Nanobody variants against a DUF5606 domain-containing protein

The target was a DUF5606 domain-containing protein from Bacteroidota.

Target sequence: MDLSGVLAVSGKPGLYKMVAQNKNGLIVEEMMGDKRFPVYSTHQISALEEISIYTYEEDVPLVEVFEKMHKVLNGELAMSPKSSKNELMSFFEKVLPYYHQEQVYPSDVKKVIQWYNLFHKQGLLKFDDKKEEESPVEAKTDTGEDISEK

Starting nanobody sequence: QVQLVESGGGLVQAGGSLRLSCAASGRSASRLTMGWFRRAPGKEREFVATIYWSINITFYTDSVKGRFTISRDHAKNTVSLQMNSLRPEDTAVYYCAAAFSMKSPQDEKNVAYWGQGTRVTVSA

A model of the two together, with the target as the first chain:
């Protein structure tokens, strides 16, 4: 899954893709449509590639959060982002058992769930399950068969 | 925990230049979105600039556009602010800021980590 160029824009629903760059901002396109518009310096944006979820241990990049959600959900859609706070946070604890409870708000979890469902409906939740976090680096692709080392 | 350390402040004559630097260290520092705020005497802290490193896009408050340039060195987790054509009204304490939530780092409420600040004084 690749979040490159994927943006959230404050005050606007959904997600956007960067199409072009000008001196003062961006031209973006709706992911669920084909309308384009400029984003100026007065807009607040979030680049999804830059987002990490804070935990008591290591911060988790958003793409990894989506992968964990997909596994917990057995490849299905997540619950409605309008579910109760208790339902949302109980679900999120299953996804990230050590999420930082003072820094991760229900509104953040709602956004993550909404984005997951949007990507799911677009068929964009594609993860390399064969090359889990446990990919045998020394087996193949590390600095070229370097496990051929002694 | 992330630590932000600013440097480069000082006294400069109007029309001069300064370069501020902020080094981020600690867990996941390379994934934070960083920027600059400033607080002028008697005023509230205000946004100055941010850079979205993944898409290489910068945003500036209007009063500094064309004079200030923000940049980031990913290898060093360092963000810099090149301040040219400085004016007396640019006199302020400049704060490095980093965001860890899904909200824009342009909003002070989203800032998770602050530097201690570096003073910039621009004399007439």
């Amino acid at each position: 899954m690749d979040l490159s160029g994927v943006l959230a824009v404050s005050g606007k629903p959904g997600l956007y893709k960067m199409v072009a760059q000008n001196k003062n901002g961006l031209i973006v396109e709706e992911m669920m449509g084909d309308k384009r518009f400029p984003v100026y310096s007065t807009h607040q944006i979030s680049a999804l590639e830059e987002i990490s979820i804070y935990t008591y241990e290591e911060d988790v990049p958003l793409v990894e959060v989506f992968e964990k959600m997909h596994k917990v959900l057995n490849g299905e859609l997540a619950m409605s982002p309008k579910s109760s706070k208790n339902e949302l946070m109980s679900f999120f604890e299953k996804v990230l058992p050590y999420y930082h409870q003072e820094q991760v708000y229900p509104s953040d979890v709602k956004k993550v769930i909404q984005w997951y469902n949007l990507f799911h409906k677009q068929g964009l939740l594609k993860f390399d399950d064969k090359k889990e976090e446990e990919s045998p680096v020394e087996a193949k692709t590390d600095t070229g068969e370097d496990i051929s080392e002694k | 925990q992330v630590q932000l350390v600013e440097s480069g402040g000082g006294l400069v004559q109007a029309g001069g230049s300064l370069r501020l630097s902020c080094a981020a260290s600690g867990r996941s520092a390379s994934r934070l979105t960083m920027g600059w705020f400033r607080r002028a005497p008697g005023k509230e802290r205000e946004f100055v600039a941010t850079i979205y490193w993944s898409i290489n896009i910068t945003f500036y408050t209007d009063s500094v556009k064309g004079r200030f340039t923000i940049s980031r060195d990913h290898a060093k987790n360092t963000v810099s602010l090149q301040m040219n054509s400085l004016r007396p009204e640019d006199t302020a304490v400049y704060y490095c800021a980093a965001a860890f939530s899904m909200k824009s780092p342009q909003d002070e409420k989203n800032v998770a980590y602050w530097g201690q600040g570096t003073r910039v004084t621009v004399s007439a």

All structures and binding effects described here were computed, not measured.

1. The T33Y variant was predicted to bind about as well as the starting design, which remained the running best. In CDR1, the binder's threonine had hydrogen-bonded to target E50. Tyrosine kept that bond, rested against E50 and added a hydrogen bond to the backbone of target A47. Elsewhere, binder M102 lost contact with target V112, and binder Q106 lost its bond to the backbone of target S41, which may have offset the gains.

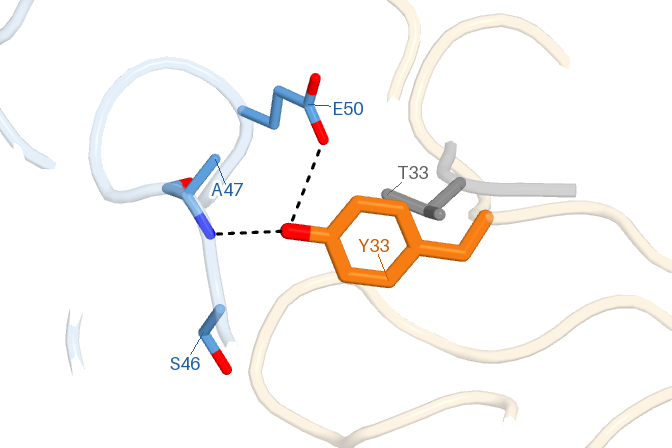
T33Y near target S46, A47 and E50, with the old side chain in gray, the new one in orange and target residues in blue. Throughout, dashed lines are the polar contacts of just the one model drawn; the discussion ignores those that don't recur across predictions.

2. The variant combining W53H and I57N in CDR2 with D107T in CDR3 lost predicted affinity. Binder W53 had lain against target E50 and binder I57 against target Q21 and L26, while binder D107 only grazed target Q44. The variant could not be placed reliably on the target. Smaller, more polar CDR2 side chains may have given up useful packing, but no change was tested alone.

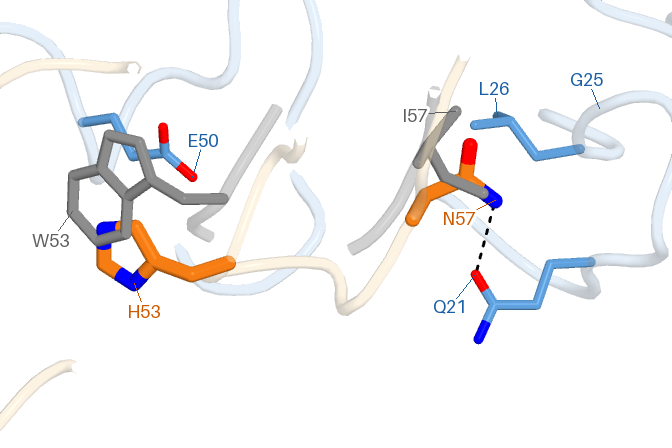
I57N and W53H, with target Q21, G25, L26 and E50.

3. The modeled complex suggested that I55F, in CDR2, left binding about level with the running best. Isoleucine had touched target M18, and phenylalanine extended that contact to target G5, L7 and A47, while binder I57 lost contact with target Q21. This largely nonpolar patch apparently had room for a ring without rewarding it, and I55 was retained.

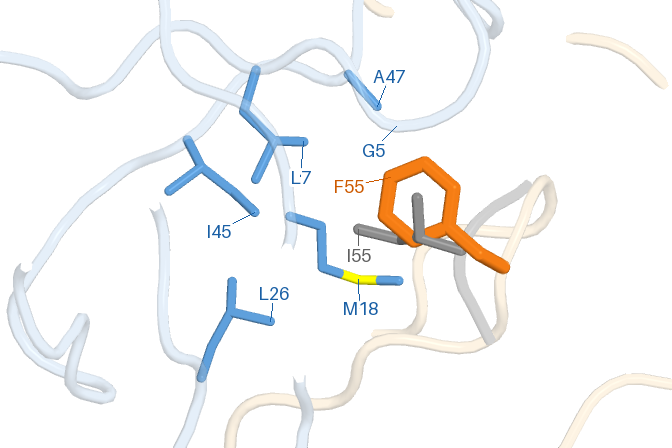
I55F, with target G5, L7, M18 and A47.

4. Variant S54R, in CDR2, was predicted to preserve affinity and was not carried forward. Serine had sat against target E49 and E50, hydrogen-bonding to E50 through both side chain and backbone. Arginine kept the backbone bond and formed a salt bridge with target E49. Its charge suited these acidic residues, but the serine hydroxyl's bond and the contacts of binder T33 and the W53 side chain with target E50 were lost, plausibly an even trade.

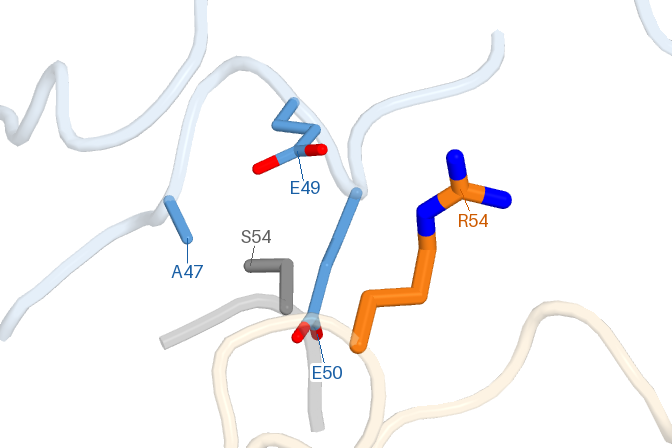
S54R, with target A47, E49 and E50.

5. S28G, in the binder's CDR1, left predicted binding essentially as it was. Serine had only brushed target D59, and glycine made no lasting contact, so this side chain seemed to contribute little. The running best kept S28.

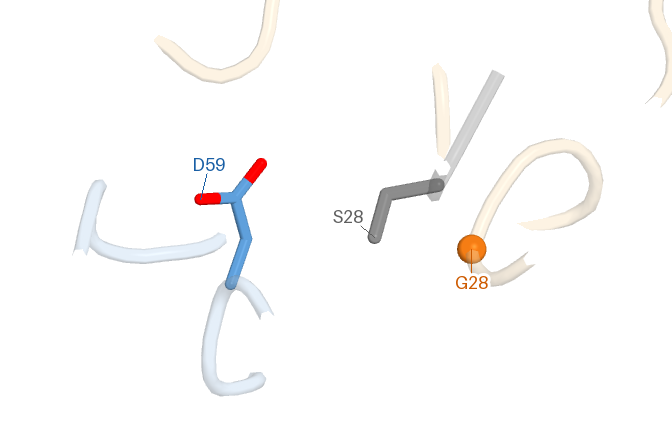
S28G, with target D59.

6. The variant carrying R27H in CDR1 and S54Y and I55W in CDR2 was expected to bind more weakly than the running best. Binder R27 had hydrogen-bonded to the backbone of target E57, binder S54 to target E50, and binder I55 had touched target M18. No dependable model of the new complex emerged. Adjacent large rings may have crowded CDR2, though losing the arginine could also have mattered.

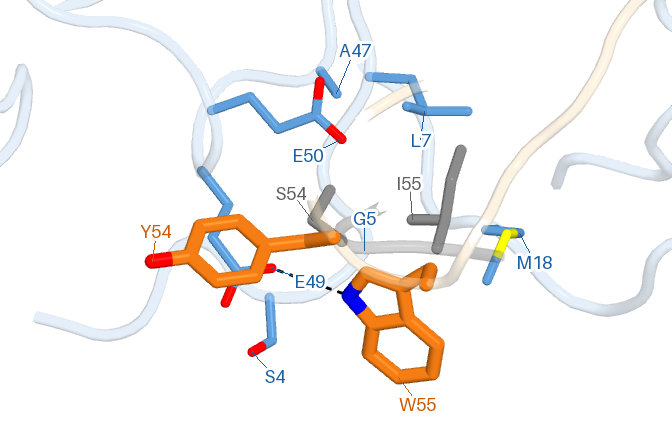
S54Y and I55W, with target L7, M18, A47, E49 and E50.

7. The S54D variant suffered a large loss of predicted affinity, and its position on the target was uncertain. Aspartate put a negative charge where the neutral serine had met target E49 and E50. Repulsion was a likely cause, consistent with the tolerance for arginine here.

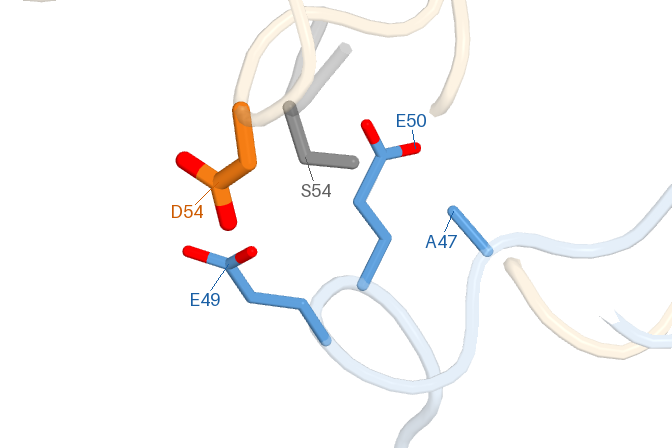
S54D, with target A47, E49 and E50.

8. Modeling suggested that S54Y alone loosened binding relative to the running best. There was no trustworthy bound structure from which to read new contacts. Since arginine had been tolerated, size alone was an unlikely explanation. A rigid, uncharged ring may have fitted poorly beside target E49 and E50, with no salt bridge to make up for the serine's hydrogen bond.

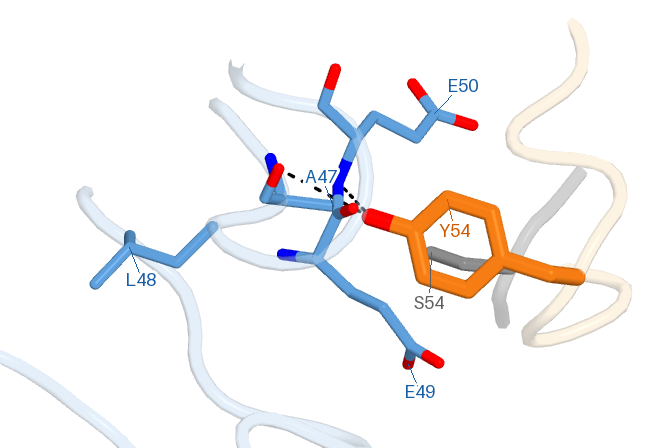
S54Y, with target A47, L48, E49 and E50.

9. Variant F100H, in CDR3, was predicted to enhance affinity greatly and became the running best. Phenylalanine had simply leaned on target Y54. Histidine lay against target S52, Y54 and D59, and its backbone hydrogen-bonded to Y54 and to the backbone of S52. Binder A112 also came against target Y54. The smaller, polar ring probably suited this polar stretch and let CDR3 settle closer.

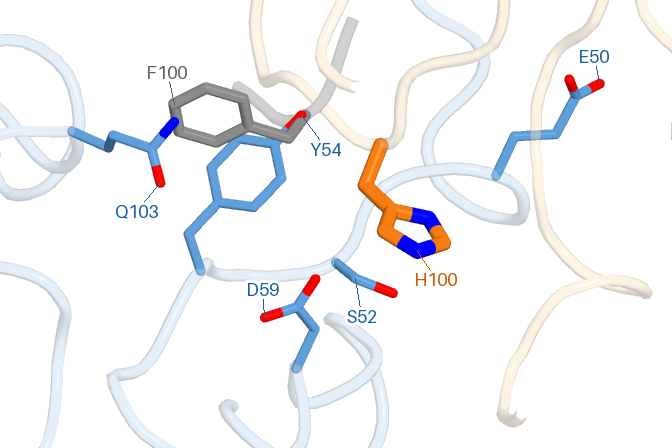
F100H, with target S52, Y54 and D59.

10. D107Q, in the binder's CDR3, left computed binding about the same as that of the new running best. Glutamine packed against and hydrogen-bonded to target Q44, which aspartate had scarcely reached. Such a bond may do little more than replace bonds to water. The change was not kept.

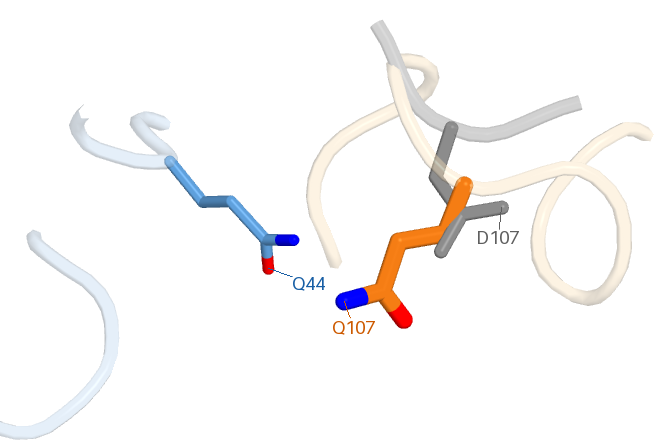
D107Q, with target Q44.

11. The A112V variant, also in CDR3, was predicted to bind far more weakly than the running best. Alanine had rested on target Y54, whereas valine held no stable contact with the target. Binder H100 stopped packing against target S52, and binder R27 shifted partners. The branched side chain may have been too bulky for the close fit around target Y54, and A112 stayed.

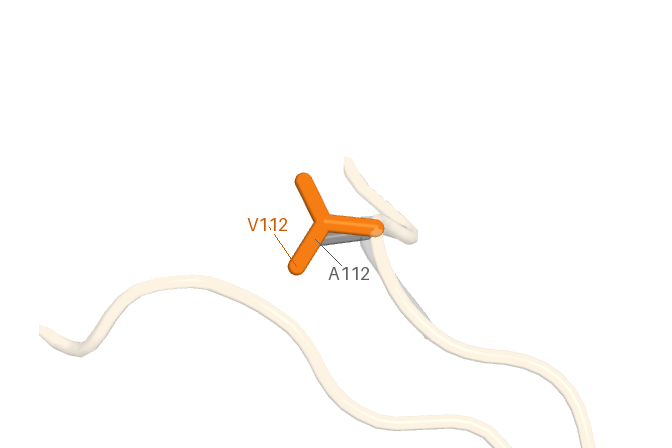
A112V, with the old binder laid onto the new pose and no target residue close enough to be drawn.

12. The variant combining Y52F in CDR2 with S101P and D107T in CDR3 gained predicted affinity, and all three changes entered the running best. Binder F52 kept the packing against target I45 and E50 but lacked the tyrosine's hydrogen bond to the I45 backbone. Binder P101 traded a backbone hydrogen bond to target Y54 for packing against it, and may have stiffened the loop. Binder T107 remained at the fringe of target Q44. This variant alone could not show which change helped.

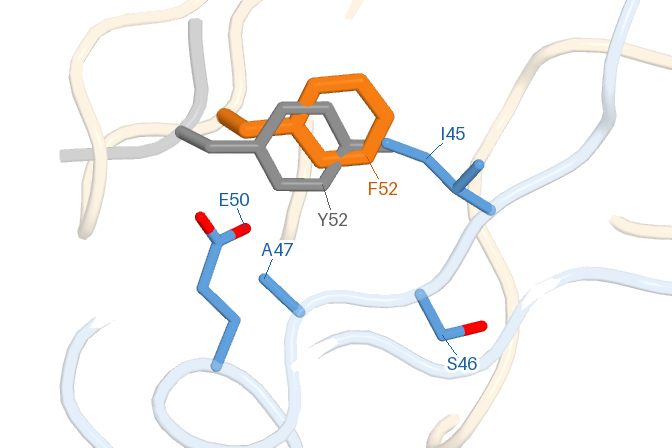
Y52F, with target I45, S46, A47 and E50.

13. The modeled complex suggested that M102F, in CDR3, tightened binding, and it became the running best. Methionine had occupied a pocket formed by target I51 and the target helix residues D108, K111, V112 and W115. Phenylalanine kept those contacts and the backbone hydrogen bond to target S46, and also reached target I53. A larger, more rigid side chain probably filled this mostly hydrophobic pocket better.

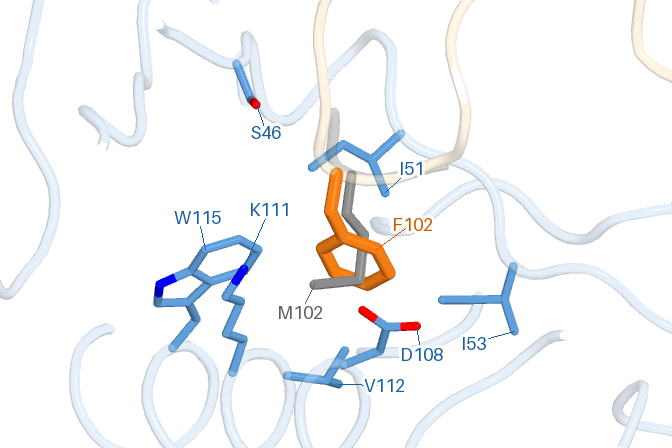
M102F, with target S46, I51, I53, D108, K111, V112 and W115.

14. Variant Q106Y, in CDR3, was predicted to lower affinity sharply and was set aside. Glutamine had hydrogen-bonded to the target backbone at S41, H43 and I45. Tyrosine kept only the packing against target Q44, and binder Y60, in the framework, lost its backbone bond to target S41. The amide, both a donor and an acceptor, seemed to match this target loop in a way the ring could not.

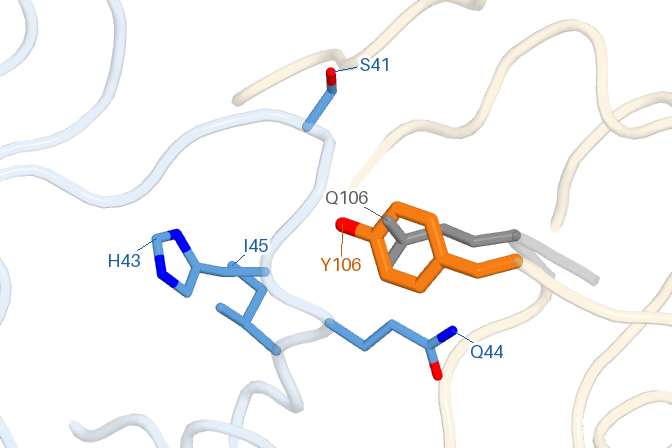
Q106Y, with target S41, H43, Q44 and I45.

15. F52Y, H100F and F102M, which together restored starting residues in the binder's CDR2 and CDR3, greatly weakened predicted binding. Binder Y52 regained its bond to the backbone of target I45, and binder M102 touched the same pocket residues as phenylalanine had. Binder H100 no longer had a persistent target contact in the running best, and F100 made none either. The contacts did not explain the loss, although it agreed with the gains in variants 9, 12 and 13.

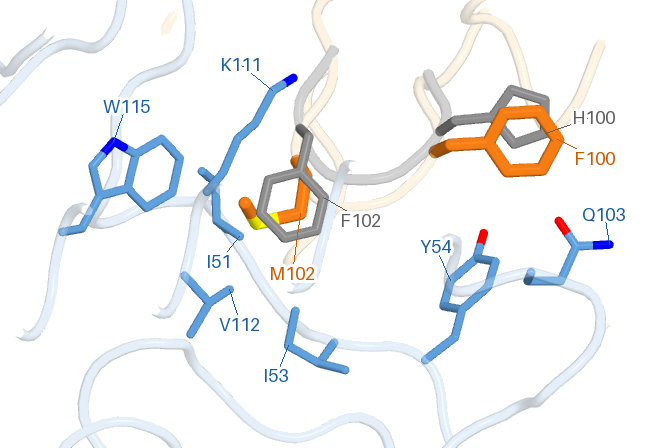
F102M and H100F, with target I51, I53, Y54, V112 and W115.

16. The F52Y variant was expected to bind more weakly than the running best, so F52 stayed. The restored hydroxyl bonded to the backbone of target I45, but binder S104 and Q106 lost their own bonds to that residue, and binder Y60 lost its bond to target S41. The hydroxyl may have competed with a more useful CDR3 network. This suggested that Y52F had contributed to the gain in variant 12.

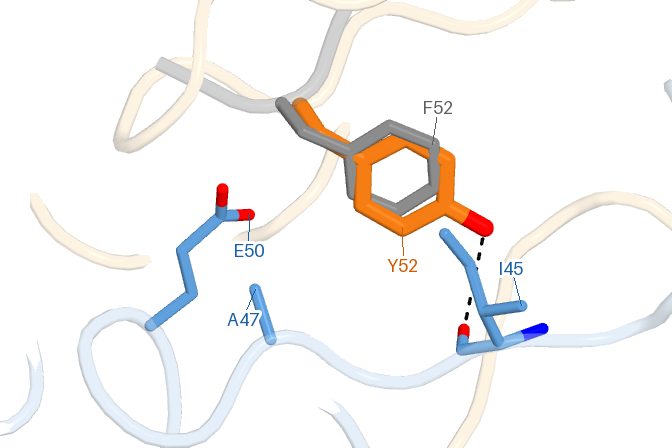
F52Y, with target I45, A47 and E50.

17. The R31S variant, in CDR1, lost predicted affinity and was not kept. Arginine had hydrogen-bonded to target S52 and the backbone of target E49 while lying against target P61. Serine only skimmed the surface, and binder F52 lost its packing against target E50. The shorter side chain probably could not span this stretch of the target.

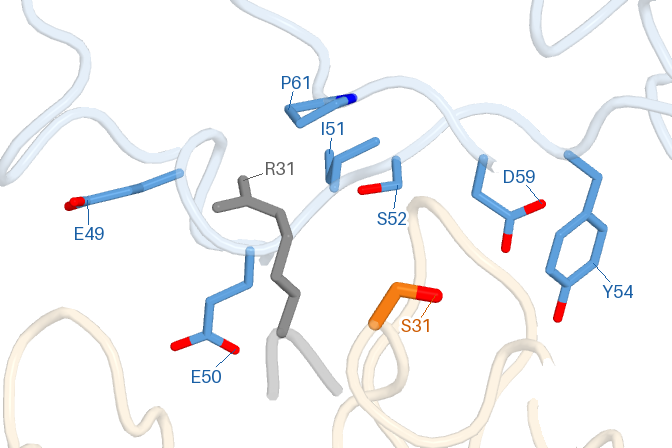
R31S, with target E49, E50, S52, D59 and P61.

The best design overall was variant 13. It carried Y52F, F100H, S101P, M102F and D107T, and was predicted to bind far better than the starting nanobody.

Final sequence: QVQLVESGGGLVQAGGSLRLSCAASGRSASRLTMGWFRRAPGKEREFVATIFWSINITFYTDSVKGRFTISRDHAKNTVSLQMNSLRPEDTAVYYCAAAHPFKSPQTEKNVAYWGQGTRVTVSA

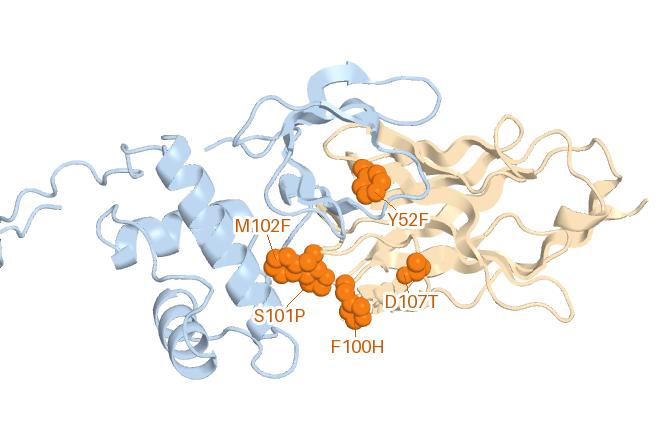
The final complex, with the target in pale blue, the binder in pale orange and side chains that differ from the start as orange spheres.

Against this target, the predictions favored a CDR3 that combined hydrophobic packing with hydrogen bonds to the target backbone. Binder position 102 did better with phenylalanine than methionine in the pocket around target I51, I53, V112 and W115. Binder position 106 favored glutamine, whose amide engaged the target backbone between S41 and I45. Near target Y54, the preferred binder residues were a small alanine at 112 and histidine at 100, although the histidine's direct contacts did not persist. Binder P101 and T107 were compatible with this arrangement, but their separate value was not established.

In CDR2, the predictions favored a ring without a hydroxyl at binder position 52, and serine or arginine at 54, facing the target's acidic E49 and E50. Keeping binder W53 and I57 had support only from a combined variant. In CDR1, they favored the long reach of arginine at binder position 31.

The binder changes predicted to be worth avoiding were aspartate or tyrosine at 54, tyrosine at 52 or 106, valine at 112 and serine at 31. Extra contacts from binder positions 33, 55 and 107 brought no clear predicted gain, so each new contact had to be weighed against whatever it displaced.